The target is an ArsR family transcriptional regulator from Nocardiopsis.

Target sequence: MLTSEQRLSAIQRLGRALSDPTRCRLLLALLEGPDYPAGLADRLGLTRQNVSNHLACLRDCGLVHTHARGRQVSYELVDDSLAHALEDLLQVVWGTTQPHETLTPSGEQSRAV

Starting minibinder sequence: SEEDEELSEADIRLIRRILRIIRRAAARQRARGIDPEAIKRWLRRHGRYEASLFRNRRAARIIARAFEEIIRAQ

All structures and binding outcomes here are computational predictions, and none has been measured.

How does Gln29Arg + Pro36His rate for affinity: positive, negative or null? Negative, the prediction says. These binder positions lie in the first and second helices, respectively. Neither this variant nor the starting design settles into a reliable pose, so there are no contacts to explain the drop. The starting design remains the template, the best design so far and the one that receives the next edit.

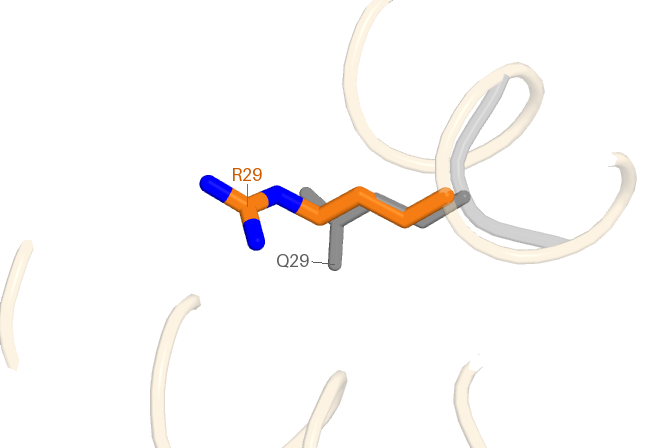
Gln29Arg with the two binders overlaid and no target residue near enough to draw; close-ups show the old side chain in gray, the new one in orange and target residues in blue. These views use one predicted model apiece and draw its polar contacts as dashes; the discussion ignores those that don't recur across predictions.

Briefly, what does Ile21Lys do to binding? It is predicted to improve it. The binder now takes a defined pose, with Lys21 on its first helix resting against the target's Glu32. A positive side chain plausibly suits this acidic neighbor better than isoleucine does. The variant becomes the template.

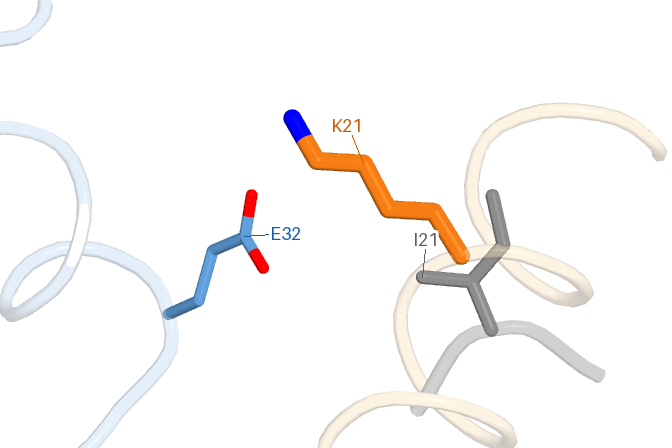
Ile21Lys beside the target's Glu32.

Does Arg45Leu leave binding unchanged? No, predicted binding falls sharply. Arg45, on the binder's second helix, lies along the target's Asp80, Ala83 and His84 and forms a salt bridge with Asp80. With leucine, no reliable pose remains. The shorter, branched side chain may be unable to follow that surface. Arg45 stays.

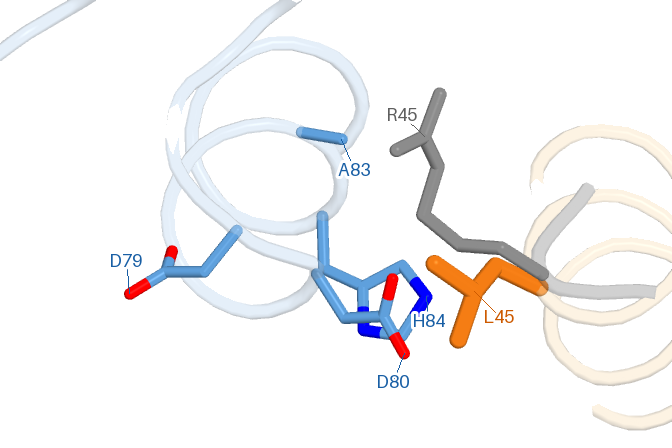
Arg45Leu in the template's pose, with the target's Asp79, Asp80, Ala83 and His84.

Is His46Arg positive, negative or null for affinity? Positive, in the model. The binder's His46 hydrogen-bonds to the target's Glu87. Arginine turns that into a salt bridge and also reaches the backbone of the target's Leu31. Its charge and length seem to outweigh the loss of a salt bridge between binder Arg28 and target Glu32. The edit joins the template.

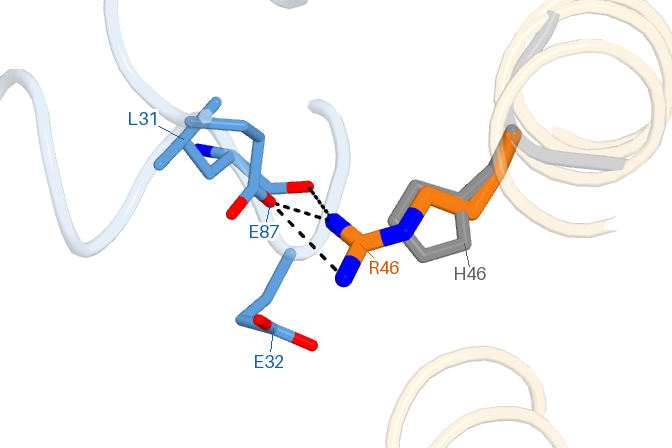
His46Arg with the target's Leu31, Glu32 and Glu87.

What about Glu50Asp and binding? No real effect is predicted. Neither acid at this second-helix position makes steady contact with the target. The pose shifts, restoring binder Arg28's salt bridge to target Glu32 while costing binder Arg46 its backbone hydrogen bond, and those changes may cancel. The edit is dropped.

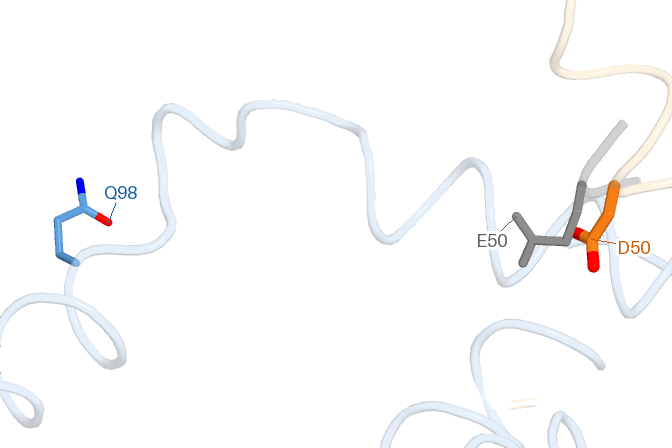
Glu50Asp with the target's Gln98.

Is binding unchanged by Ala25Asn? Yes, essentially, as computed. Ala25, on the binder's first helix, only grazes the target's Glu32. Asparagine hydrogen-bonds to it, and binder Lys21 gains a salt bridge to the same residue. Exposed polar contacts compete with water, which may be why they bring no clear benefit here. The template keeps Ala25.

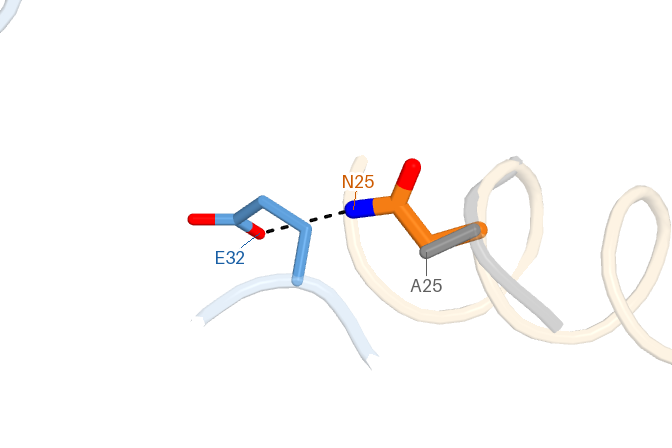
Ala25Asn beside the target's Glu32.

How does Ala25Asn + Arg45Met rate for affinity? Positive, by prediction. Asn25 again hydrogen-bonds to the target's Glu32. Met45 gives up arginine's salt bridge with target Asp80 but packs along Asp80, Ala83 and His84, while the pose shifts and binder Arg46 lets go of the target's Leu31 backbone. Since Asn25 alone was neutral, the gain probably comes from methionine or from the pairing. Set beside the leucine result, this suggests that position 45 needs a long, flexible side chain more than a charge. Both edits are carried forward.

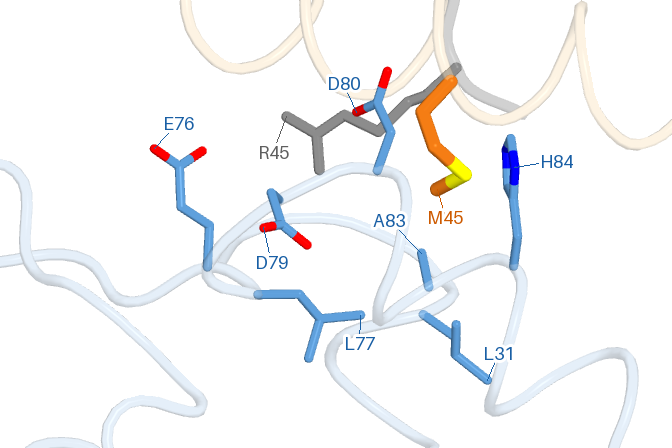
Arg45Met with target residues including Asp80, Ala83 and His84.

In short, what does Leu14Ser + Arg28Gln do to binding? It is expected to impair it. Both sit on the binder's first helix, where position 14 has no steady target contact either way. Arg28, however, hydrogen-bonds to the target's Glu32 backbone, forms a salt bridge with its Asp35 and packs against its Arg43 despite their shared charge. Glutamine keeps none of this, and the pose moves. That is the likelier cause, though serine could also destabilize the helix. Neither edit is kept.

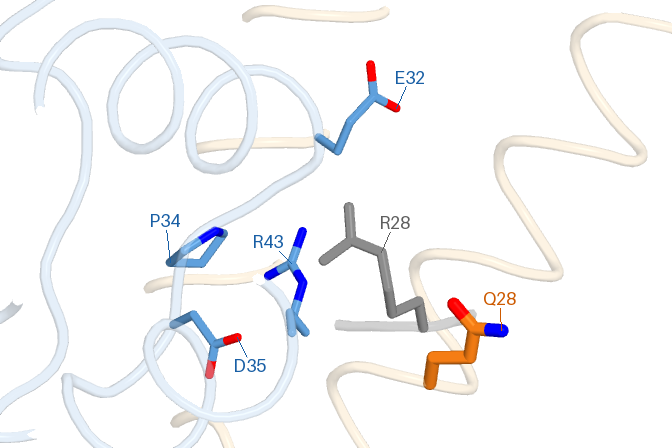
Arg28Gln with the target's Glu32, Pro34, Asp35 and Arg43.

Does Arg32Gly leave binding as it was? No, modelled binding drops steeply. Arg32, near the end of the binder's first helix, packs against the target's Asp35 and Gly39 and pairs its charge with Asp35. Glycine removes the side chain and probably loosens the helix, and the pose becomes uncertain. Arg32 stays.

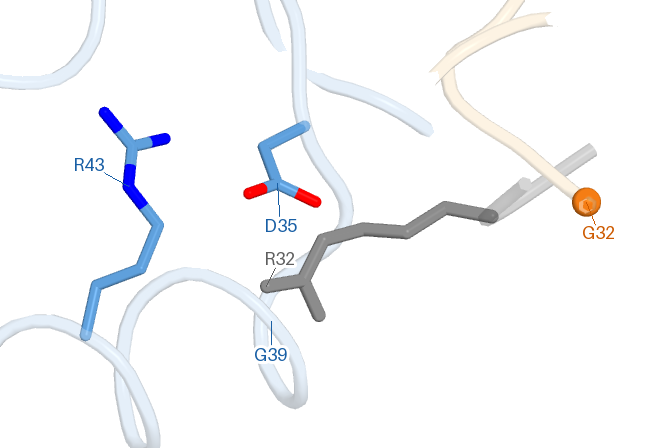
Arg32Gly in the template's pose, with the target's Asp35, Gly39 and Arg43.

Positive, negative or null for affinity: Ile34Lys? Strongly negative, according to the prediction. Ile34, in the loop between the binder's helices, rests on the target's Pro34, Asp35 and Tyr36. Lysine gains a salt bridge to Asp35 and a hydrogen bond to the Pro34 backbone, but it leaves Tyr36 and brings its charge near the target's Arg43. The pose shifts too, rearranging hydrogen bonds to target Glu32. Hydrophobic packing appears to be worth more here than the new polar contacts, and the template keeps Ile34.

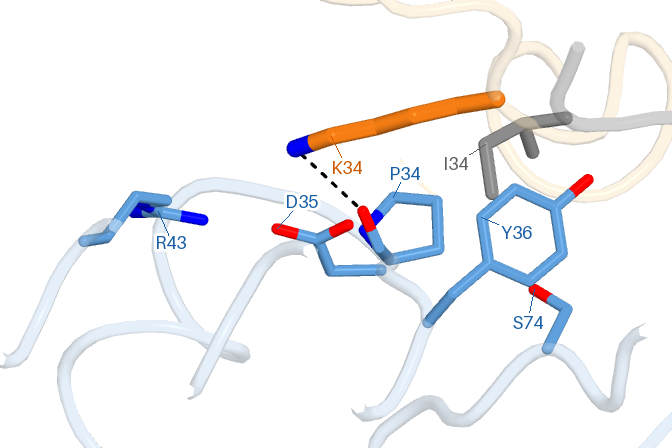
Ile34Lys with target residues including Pro34, Asp35, Tyr36 and Arg43.

And the effect of Gln29Met + Gly47Met on binding? A predicted improvement. Met29 loses glutamine's hydrogen bond to the target's Glu32 backbone but still covers its Gly33 and Pro34, a patch that should suit a nonpolar side chain. In the adjusted pose, binder Asn25 also packs against target Glu32. Position 47 makes no steady target contact, though replacing glycine may firm up the second helix. Either edit could be responsible, and both enter the template.

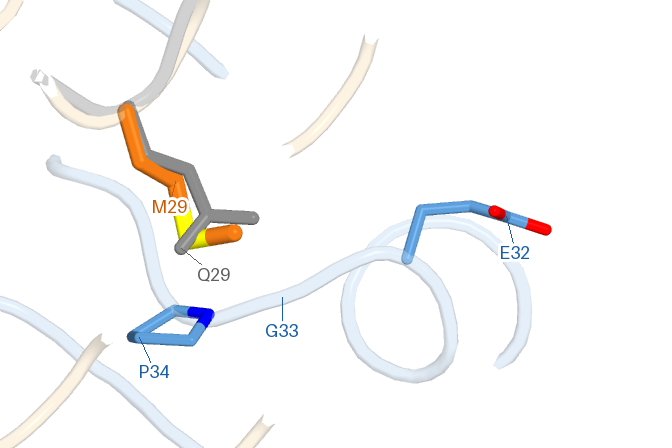
Gln29Met with the target's Glu32, Gly33 and Pro34.

Does binding stay the same with Tyr49Thr? No, it is computed to go down. Tyr49, on the binder's second helix, lays its ring against the target's His84 and Glu87 and hydrogen-bonds to Asp88. Threonine also has a hydroxyl but seems too short to use it: it only brushes His84 and Glu87, and the pose shifts. Tyr49 stays.

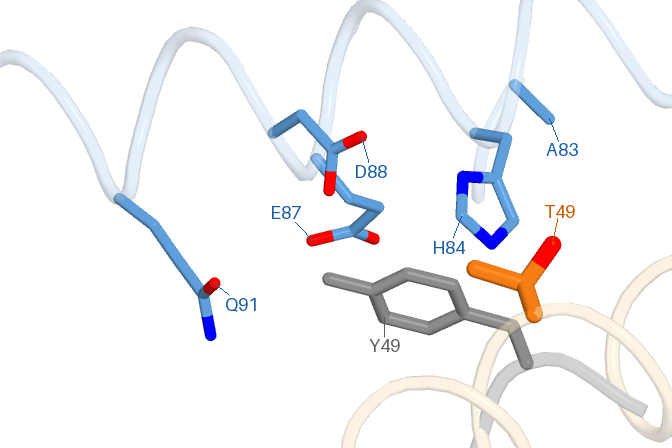
Tyr49Thr with target residues including His84, Glu87 and Asp88.

How does Met29Gln + Arg41Tyr rate for affinity? Strongly negative, in the model. Gln29 regains its hydrogen bond to the target's Glu32 backbone and still packs on Gly33 and Pro34. On the second helix, Arg41's salt bridge with target Glu76 gives way to a tyrosine that just skims target Asp79. Binder Lys21 also loses its salt bridge to Glu32. Earlier templates tolerated Gln29, so losing Arg41 is the main suspect, although it is not tested alone. Both edits are discarded.

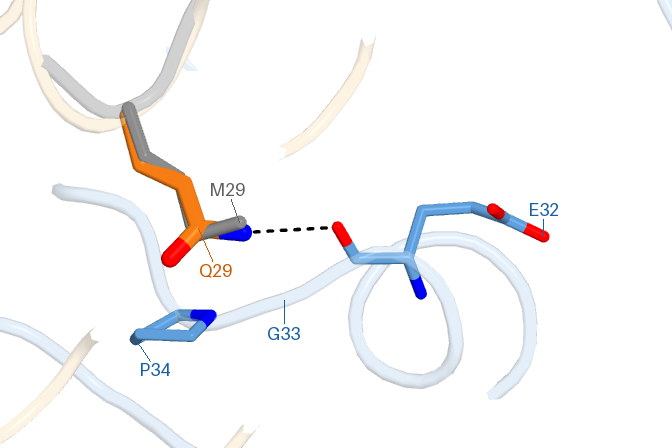
Met29Gln with the target's Glu32, Gly33 and Pro34.

Briefly, Arg13Gln and binding? No appreciable effect is expected. Neither side chain at this first-helix position holds a steady contact with the target, so the charge presumably matters little. The template is unchanged.

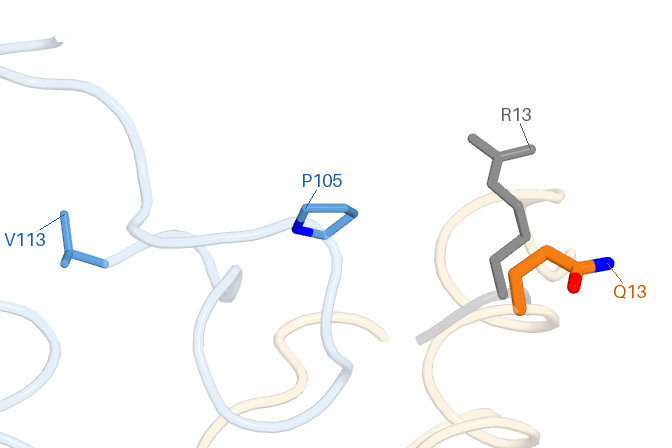
Arg13Gln with the target's Pro105 and Val113.

Does Ala38Met leave binding unchanged? Yes, the prediction is about the same. Ala38, early in the binder's second helix, hardly reaches the target's Pro34, whereas methionine packs against Pro34, His67 and Glu76. The contacts do not explain why that extra packing earns nothing. The edit is not adopted.

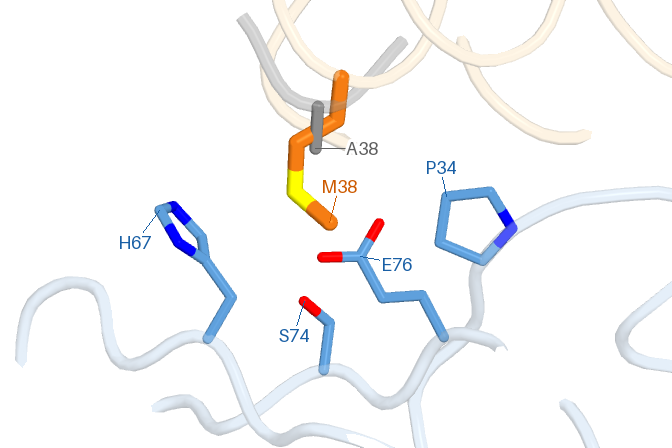
Ala38Met with the target's Pro34, His67, Ser74 and Glu76.

Is Lys21Asp + Arg28Ala positive, negative or null for affinity? Strongly negative, as modelled. Lys21's salt bridge to the target's Glu32 disappears, as do Arg28's contacts with the target's Glu32, Asp35 and Arg43. Neither replacement makes steady contact, and the pose shifts, breaking a hydrogen bond from the binder's own Asp35 to target His67. Swapping two positive residues for an acid and a methyl group probably suits this acidic patch poorly, though the blame cannot be divided. Neither edit is kept.

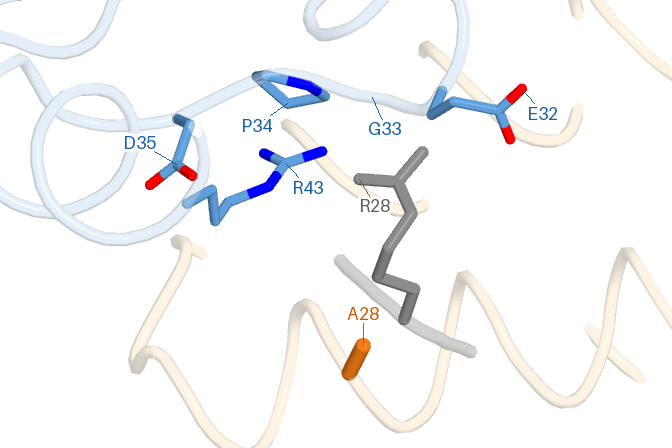
Arg28Ala with target residues including Glu32, Asp35 and Arg43.

What does Arg32Pro + Arg46Ile do to binding? It is predicted to impair it severely. The edits remove salt bridges from both helices, Arg32's to the target's Asp35 and Arg46's to its Glu87, and no dependable pose is left. Proline may also distort the end of the first helix. Both arginines stay.

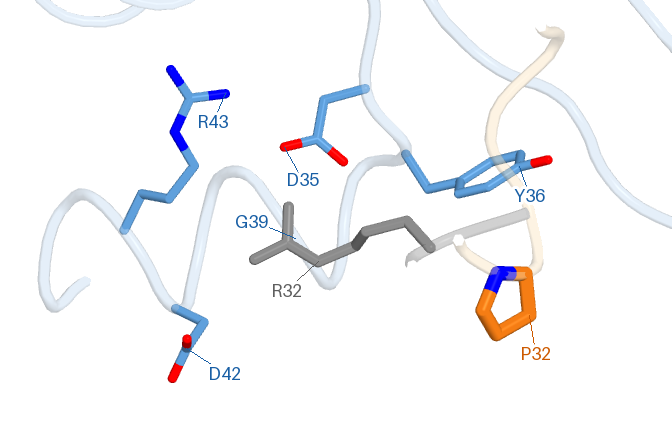
Arg32Pro in the template's pose, with target residues including Asp35, Gly39 and Arg43.

Is binding unchanged by Arg32Tyr + Arg46Ile? No, predicted binding again falls sharply. The same salt bridges go, and the pose is lost even without proline. Neither edit is isolated, but glycine alone at position 32 had a similar result, consistent with a need for arginine's charge and reach there. The template stands.

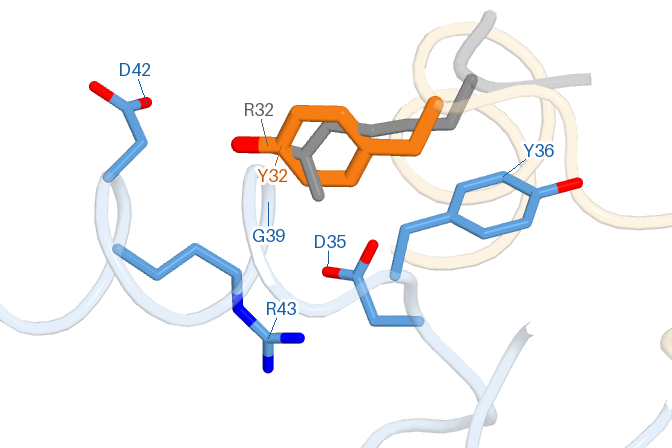
Arg32Tyr in the template's pose, with target residues including Asp35, Gly39 and Arg43.

The best design overall combines Ile21Lys + Ala25Asn + Gln29Met + Arg45Met + His46Arg + Gly47Met. It has a confidently modelled interface and is predicted to bind far better than the start.

Final sequence: SEEDEELSEADIRLIRRILRKIRRNAARMRARGIDPEAIKRWLRMRMRYEASLFRNRRAARIIARAFEEIIRAQ

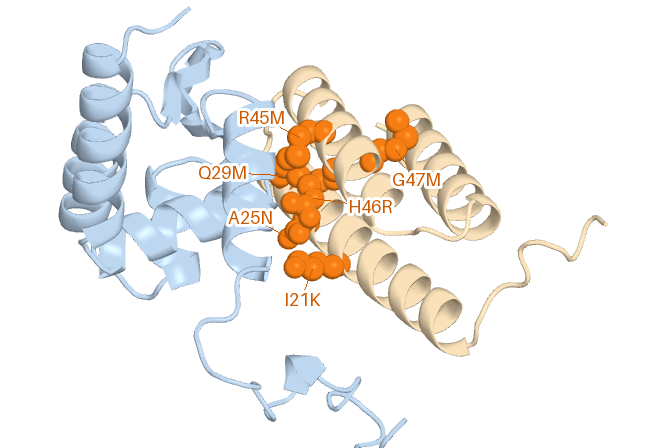
The final complex, with the target in pale blue, the binder in pale orange and side chains that differ from the start as orange spheres.

The predictions favor long, positive side chains facing this target's acids. On the binder's first helix, Lys21 pairs with target Glu32, which also accepts a hydrogen bond from Asn25, while Arg28 and Arg32 pair with target Asp35. On the second, Arg41, Arg46 and Arg48 meet the target's Glu76, Glu87 and Asp80, respectively.

Between these charges, the models favor well-fitted packing: binder Met29 and Ile34 on the target loop from Gly33 to Tyr36, a long, unbranched Met45 along target Asp80, Ala83 and His84, and a large aromatic Tyr49 whose hydroxyl reaches target Asp88. Binder Trp42 also covers target Glu32 to Pro34, and binder Asp35 engages target His67 and Arg69, though these two, like Arg48, were never edited.

The predictions argue against stripping the positive residues that face the acids, putting lysine at binder position 34 near the target's Arg43, or using shorter, branched side chains at 45 and 49. They show little to gain from the edits tried at 13, 38 and 50, even where contacts are added.